# Antibody mutations against a molybdopterin synthase sulfur carrier subunit

The target was the molybdopterin synthase sulfur carrier subunit from Paracoccaceae: MVEINLWSGLRRLAGDQVVIPVTGSTVRAILDALVAAHPALAPVIKAGVSVSVNGEIVTDLNAPVAETDEVYLIQRIKGG

Starting Fv (each chain numbered sequentially; H: marks heavy, L: light, and target residues have no prefix): VH: EVQLVESGGGLVQPGGSLRLSCAASGFTFSGVDNSWVRQAPGKGLEWVATISEDGKSTYYLDSVKGRFTISRDSSKNTLYLQMNSLRAEDTAVYYCAPELYNAIMYWGQGTLVTVSS VL: DIQMTQSPSSLSASVGDRVTITCKASQNIRRSVAWYQQKPGKAPKTLIYLATLLQTGVPSRFSGSGSGTDFTLTISSLQPEDFATYFCLQNYSDPFTFGQGTKVEIK

Co-folded model of the target and the binder:
Amino acid sequence: MVEINLWSGLRRLAGDQVVIPVTGSTVRAILDALVAAHPALAPVIKAGVSVSVNGEIVTDLNAPVAETDEVYLIQRIKGG
Amino acid sequence: EVQLVESGGGLVQPGGSLRLSCAASGFTFSGVDNSWVRQAPGKGLEWVATISEDGKSTYYLDSVKGRFTISRDSSKNTLYLQMNSLRAEDTAVYYCAPELYNAIMYWGQGTLVTVSS
Amino acid sequence: DIQMTQSPSSLSASVGDRVTITCKASQNIRRSVAWYQQKPGKAPKTLIYLATLLQTGVPSRFSGSGSGTDFTLTISSLQPEDFATYFCLQNYSDPFTFGQGTKVEIK
């Protein structure tokens, strides 16, 4: 499974878990699996998040993700 | 552009009180954890207090617990730190520290609190 | 609480030198490390977040590495404006905690 690391605000919506294991082989697939496992995260994910894979920001939702990859959700700044 | 403006610091005698404010623009305090971090003159940074993204949980450094209260006013997009029973060791520059991008990404100028007789 | 042990506490270097600063966490904190620069009388400035990601506007001579317990900030070619104090931060769990700082001084 791919381990998705959450920032502190998301952890409280996911039972205080720091890391959520999900099944998926693309950025899109693991985000969809995350929302399916924790529906409370849906509004934040729909509003848009940035994703880091192995220390690099990934913008392509079809980018491949391996089970050994380090995946972090990064909060986007709201407003301007 | 994110901007943070701390205010409310000043000179106060031991046992006195101050209320610090942090006004934010470019993001909303609701939906992120918000903290106060302080730095005594010539010293390192020290976490003081956190209020959770929904405002329901608060956490404090042991030495300030019972004396300081962190709070937030969502309608004004402002973070507060009420400081009571101030002691000389509370002398520091106080920074508002929202957690964005899994870190403290933005810092204001800070507001100086001096506790001295 | 998670302890962040930073080393060295100070160093002297010349313009053009490669500088490395390390932080060691008392437990596995994955990549939940940030690095800050602070000059006297100024607020901290964010350099690196999530161990390796460069904040917007930070020169590429700054880089971060590490995961788990051992983390490094590297300045590949020290510039005059880089003489400052550097801190690491863990935000893996509350309370988040800082390293004690590393002062980088001109030789």

All structures and outcomes here were computed, and none was measured in an experiment.

## Trial 1: L:L53Q/L:N91W

L:L53 in CDR-L2 rested against I57, while L:N91 in CDR-L3 only grazed R11. The pair was predicted to be damaging and was dropped. No reliable pose emerged, so either the loss of a hydrophobic contact or the bulk of tryptophan could have been responsible.

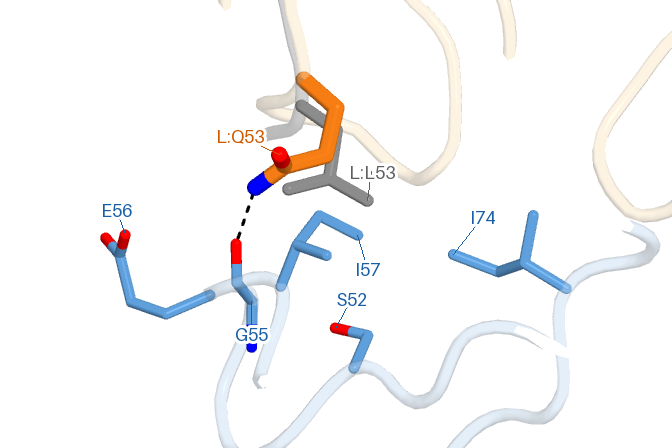
L:L53Q near I57 and I74, with the old side chain gray, the new one orange and target residues blue. Each close-up shows one of several predicted models, with close polar atoms joined by dashes; the text counts only contacts that most of the models share.

## Trial 2: L:Y49F

The framework residue L:Y49 lay at the edge of I74. Removing its hydroxyl was predicted to be tolerated, without benefit, and tyrosine stayed. Phenylalanine packed against I74, but H:E53 lost its packing with R12.

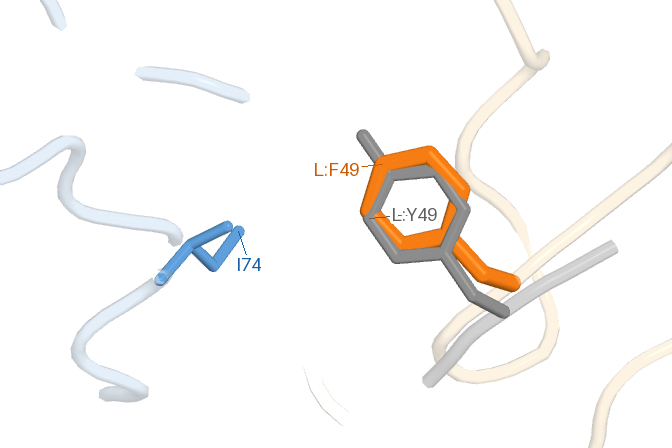
L:Y49F beside I74.

## Trial 3: L:L53F/L:Y92R

These mutations replaced the leucine on I57 and the CDR-L3 tyrosine on V18. Together they were predicted to be severely damaging and were discarded. The pose was too uncertain to interpret, though arginine would plausibly be a poor partner for V18 and could be repelled by nearby R11.

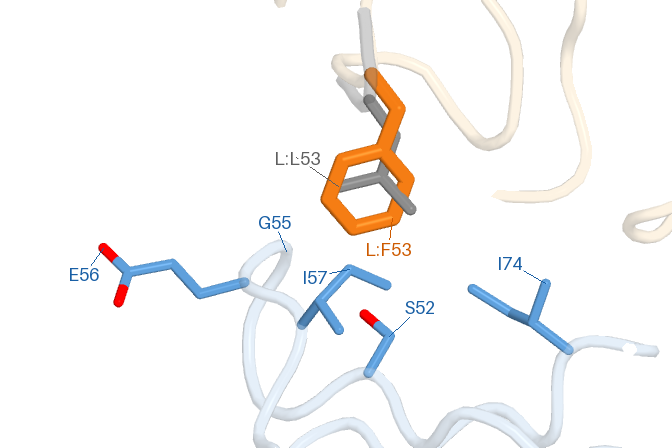
L:L53F near S52, G55, I57 and I74.

## Trial 4: L:S32D/L:N91G

L:S32 in CDR-L1 brushed Y72, and L:N91 brushed R11. The combination was predicted to be damaging, leaving the starting Fv as the working design. Without a trustworthy pose, the cause remained unclear.

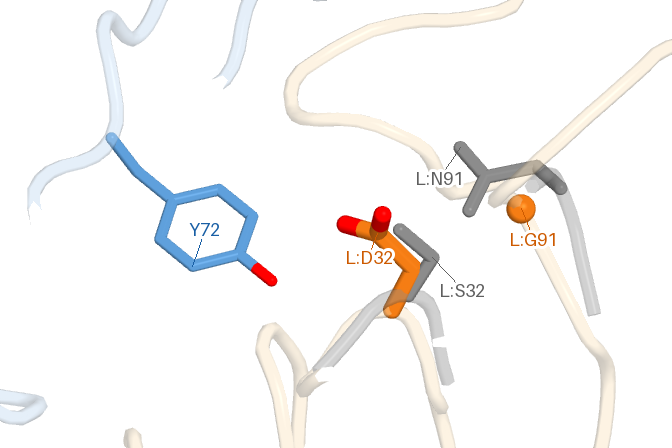
L:S32D/L:N91G with Y72.

## Trial 5: L:T52V

L:T52 in CDR-L2 hydrogen bonded to the G55 backbone. Valine, similar in shape but nonpolar, was predicted to be tolerated and was not adopted. It packed against G55 instead, suggesting that the hydrogen bond was dispensable.

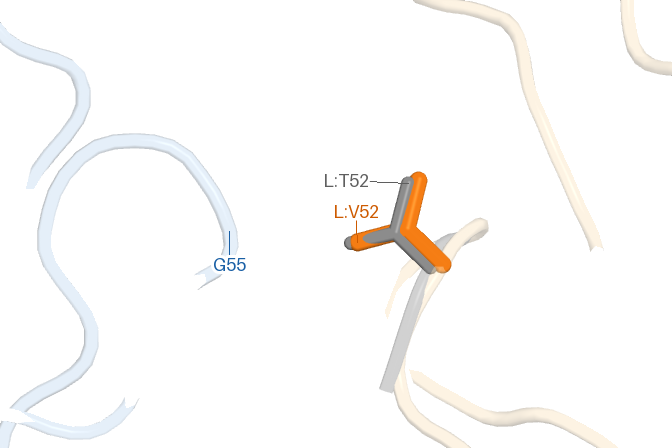
L:T52V beside G55.

## Trial 6: H:E53M/L:Y92F

H:E53 in CDR-H2 lay against G9 and R12 in a target helix, forming a salt bridge with R12. L:Y92 covered V18. This pair was predicted to be advantageous and became the working design.

Methionine packed against L10, while phenylalanine kept V18 and gained a backbone hydrogen bond to R11. Several polar contacts disappeared, including the H:E53 salt bridge. Nonpolar packing may have suited this helix better, but neither mutation was tested alone.

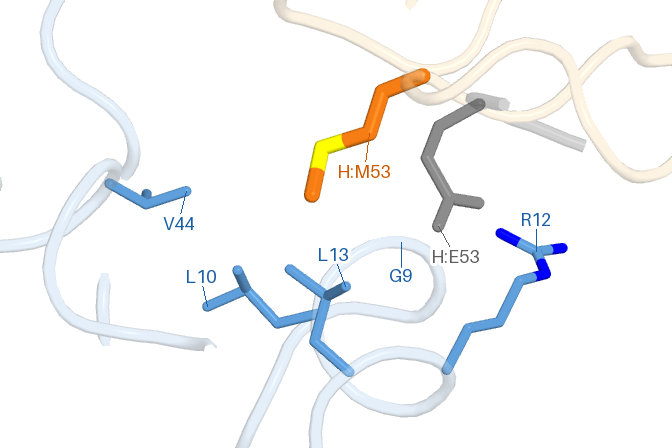
H:E53M near G9, L10 and R12.

## Trial 7: H:S52Q/L:D94Y

Both residues met R12, H:S52 through packing and L:D94 through a salt bridge. The exchange was predicted to be tolerated but gave no reason to keep it. Glutamine packed against G9, and tyrosine hardly reached S8. R12 lost its salt bridges to L:D94 and H:D33, perhaps offset by a new hydrogen bond from H:S57.

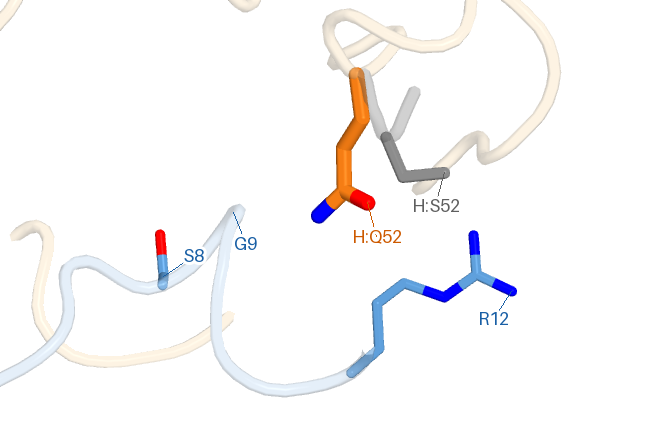
H:S52Q near S8, G9 and R12.

## Trial 8: H:V32I

H:V32 in CDR-H1 leaned on Q75, at the end of a target strand. Isoleucine was predicted to be advantageous and was carried forward. It kept that contact, and H:Y101 gained a backbone-to-backbone hydrogen bond with Q75. The extra carbon may have helped settle CDR-H3 against the strand.

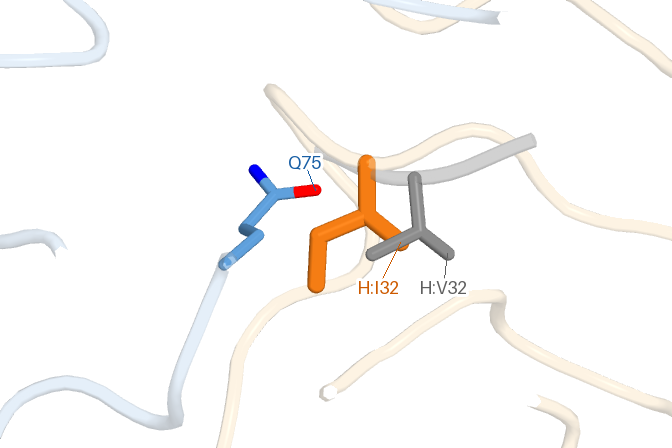
H:V32I beside Q75.

## Trial 9: H:E99R/H:Y101W

In CDR-H3, H:E99 skimmed S8 and Q75, while H:Y101 packed against I74, R76 and I77 and made the backbone bond to Q75. Changing both was predicted to be damaging, so neither was kept. Arginine hydrogen bonded to S8 and tryptophan reached W7, but the R76 contact and the Q75 bond vanished. The larger side chains may have displaced the loop.

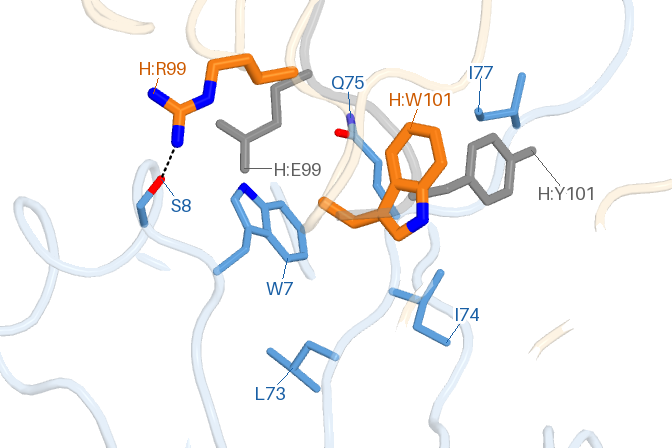
H:E99R/H:Y101W near W7, S8, I74, Q75 and I77, with the old binder laid onto the new pose.

## Trial 10: L:R31K

L:R31 in CDR-L1 packed against E70 and Y72, with a salt bridge to the former and a backbone hydrogen bond to the latter. Lysine was predicted to be advantageous and joined the working design. It made the same contacts, so they did not explain the gain, although its slimmer charged tip may have fitted more easily.

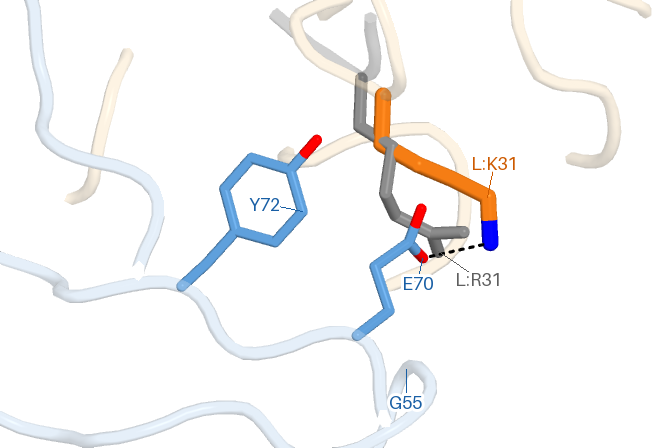
L:R31K beside E70 and Y72.

## Trial 11: H:L100I/L:L53F/L:F92M

H:L100 touched Q75, L:L53 touched I57, and L:F92 contacted V18 and R11. The triple mutation was predicted to be damaging and was set aside.

Isoleucine shifted to I77, phenylalanine spread across S52, G55, I57 and I74, and methionine preserved the contacts at its position. Meanwhile, H:Y101 lost R76 and its backbone bond to Q75, which may have outweighed the broader light-chain packing.

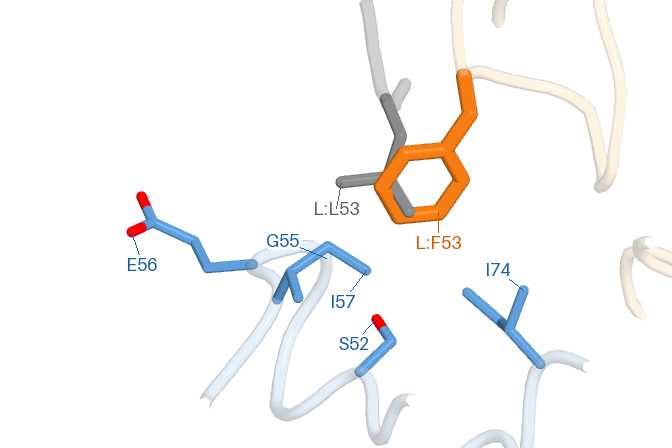
L:L53F among S52, G55, I57 and I74.

## Trial 12: H:G31L

H:G31 in CDR-H1 hydrogen bonded to Q75 through its backbone. Adding a leucine side chain was predicted to be damaging, and glycine remained. That bond survived, but H:Y101 lost its own bond to Q75, H:L100 left Q75, and H:N102 left I74. Leucine probably disturbed the fit of neighboring CDR-H3.

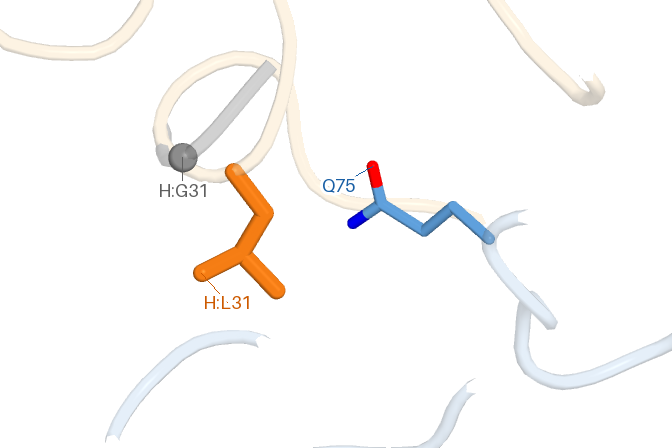
H:G31L beside Q75.

## Trial 13: H:M53E/L:K31R

H:M53 now sat against G9, and L:K31 engaged E70 and Y72. Restoring both starting residues was predicted to be strongly damaging, and the working design stood.

Glutamate recovered its R12 salt bridge and arginine added a contact with N54, yet H:G31 and H:Y101 both lost their hydrogen bonds to Q75. The restored polar contacts apparently could not compensate for a poorer fit along the strand.

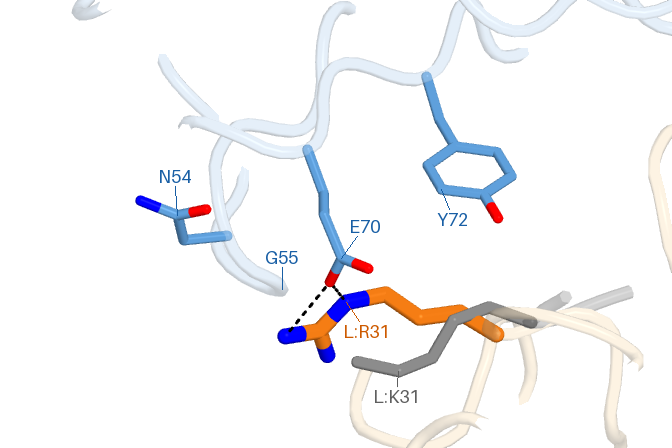
L:K31R near N54, E70 and Y72.

## Trial 14: H:I32Y/L:S32Y

H:I32 packed against Q75, whereas L:S32 had no consistent partner. The two tyrosines were predicted to be advantageous, and both were retained.

H:Y32 covered Q75 and I77 and hydrogen bonded to the backbones of R76 and K78. L:Y32 packed against W7 and Y72 and bonded to the L6 backbone. Each offered a ring for packing and a hydroxyl for exposed backbone, a likely source of their shared gain.

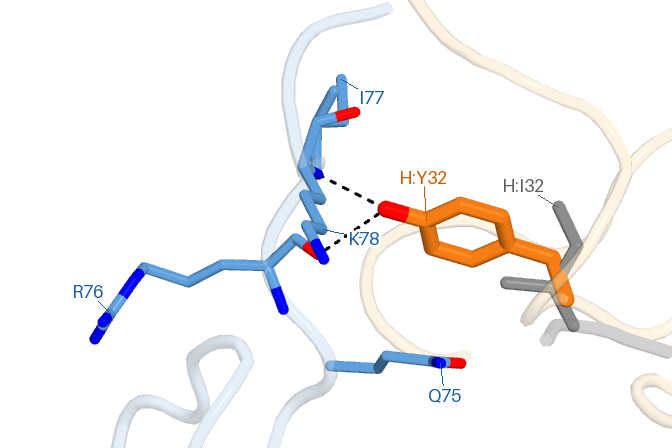
H:I32Y beside Q75, R76, I77 and K78.

## Trial 15: H:L100A/L:N91A/L:D94E

H:L100 now contacted I77, L:N91 grazed S8, and L:D94 formed a salt bridge with R12. This set was predicted to be advantageous and became the working design.

All three positions kept their partners. Around them, H:Y101 gained a hydrogen bond to the I77 backbone, H:F27 packed against I77, and H:N102 moved from W7 to I74. Smaller side chains may have let the loops settle, or glutamate may have reached R12 more comfortably. The effects could not be separated.

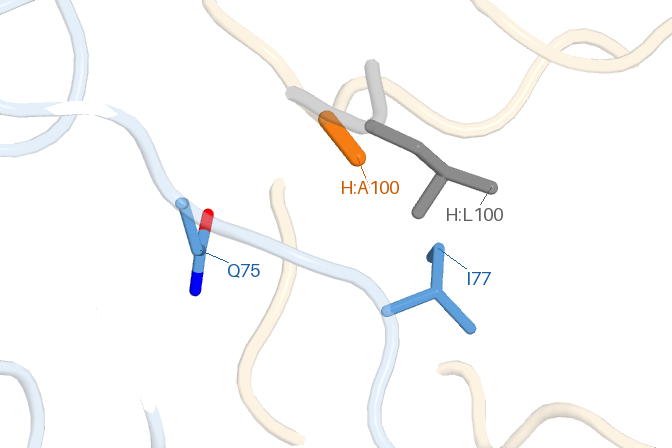
H:L100A near Q75 and I77.

## Trial 16: H:F27S

H:F27 in CDR-H1 packed against I77. Serine was predicted to be tolerated, with no gain, and phenylalanine stayed. Serine made only glancing contact with I77, K78 and G80, but H:P98 moved against I77 and may have compensated.

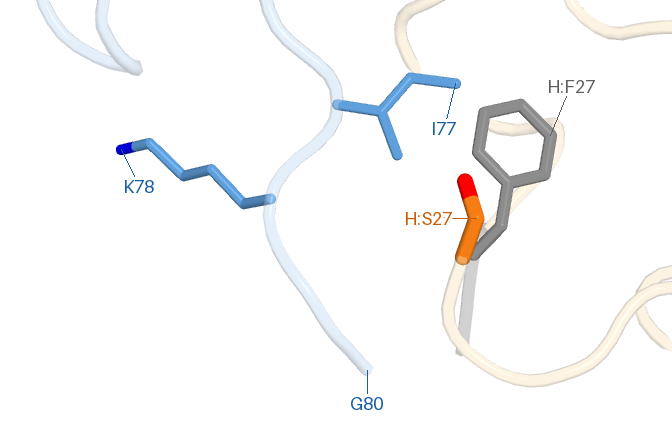
H:F27S near I77, K78 and G80.

## Trial 17: H:F27I/L:R30H

H:F27 touched I77, while L:R30 in CDR-L1 hydrogen bonded to N5 and packed against V18. These mutations were predicted to be tolerated and were not carried forward. Isoleucine kept I77, and histidine kept V18 while trading the N5 bond for packing against Y72. Both positions seemed permissive.

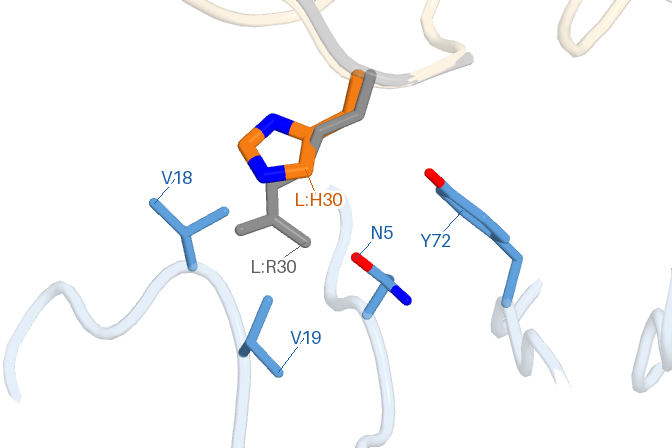
L:R30H near N5, V18 and Y72.

## What this target wants from a binder

The best design came from trial 15 and was predicted to be far better than the start, with a confidently modelled interface. It carried H:V32Y/H:E53M/H:L100A/L:R31K/L:S32Y/L:N91A/L:Y92F/L:D94E.

Final sequences: VH: EVQLVESGGGLVQPGGSLRLSCAASGFTFSGYDNSWVRQAPGKGLEWVATISMDGKSTYYLDSVKGRFTISRDSSKNTLYLQMNSLRAEDTAVYYCAPEAYNAIMYWGQGTLVTVSS VL: DIQMTQSPSSLSASVGDRVTITCKASQNIRKYVAWYQQKPGKAPKTLIYLATLLQTGVPSRFSGSGSGTDFTLTISSLQPEDFATYFCLQAFSEPFTFGQGTKVEIK

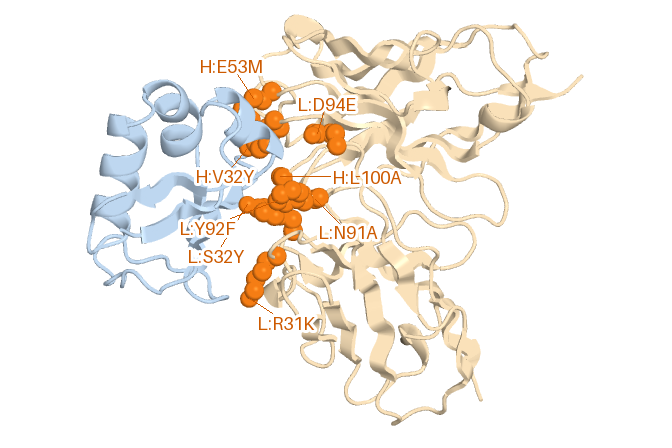
The final complex, with the target pale blue, the binder pale orange and side chains that differ from the start as orange spheres.

The predictions favored a close fit along Y72 to I77. H:G31 and H:Y101 hydrogen bonded to Q75 through their backbones, while H:Y32, H:A100 and H:Y101 surrounded I77. On the light chain, L:Y32 covered W7 and Y72, and L:L50 and L:L53 supplied hydrophobic packing against I74 and I57, respectively. Tyrosine appeared well suited wherever a packing surface lay beside exposed target backbone.

Charge was favored at particular sites: lysine at L:31 for E70, and acidic residues at H:33 and L:94 for R12, although those R12 salt bridges could be traded for other contacts. The better designs also had nonpolar residues at H:53 by the helix and L:92 on V18. H:27, L:30, L:49 and L:52 tolerated the substitutions tried.

The predictions argued against bulk at H:31, against enlarging H:99 and H:101 together, and against restoring H:E53 with L:R31. Every variant that replaced L:L53 also fared worse, though always alongside other mutations. Above all, they disfavored gaining contacts elsewhere at the expense of the backbone pairing between H:Y101 and Q75.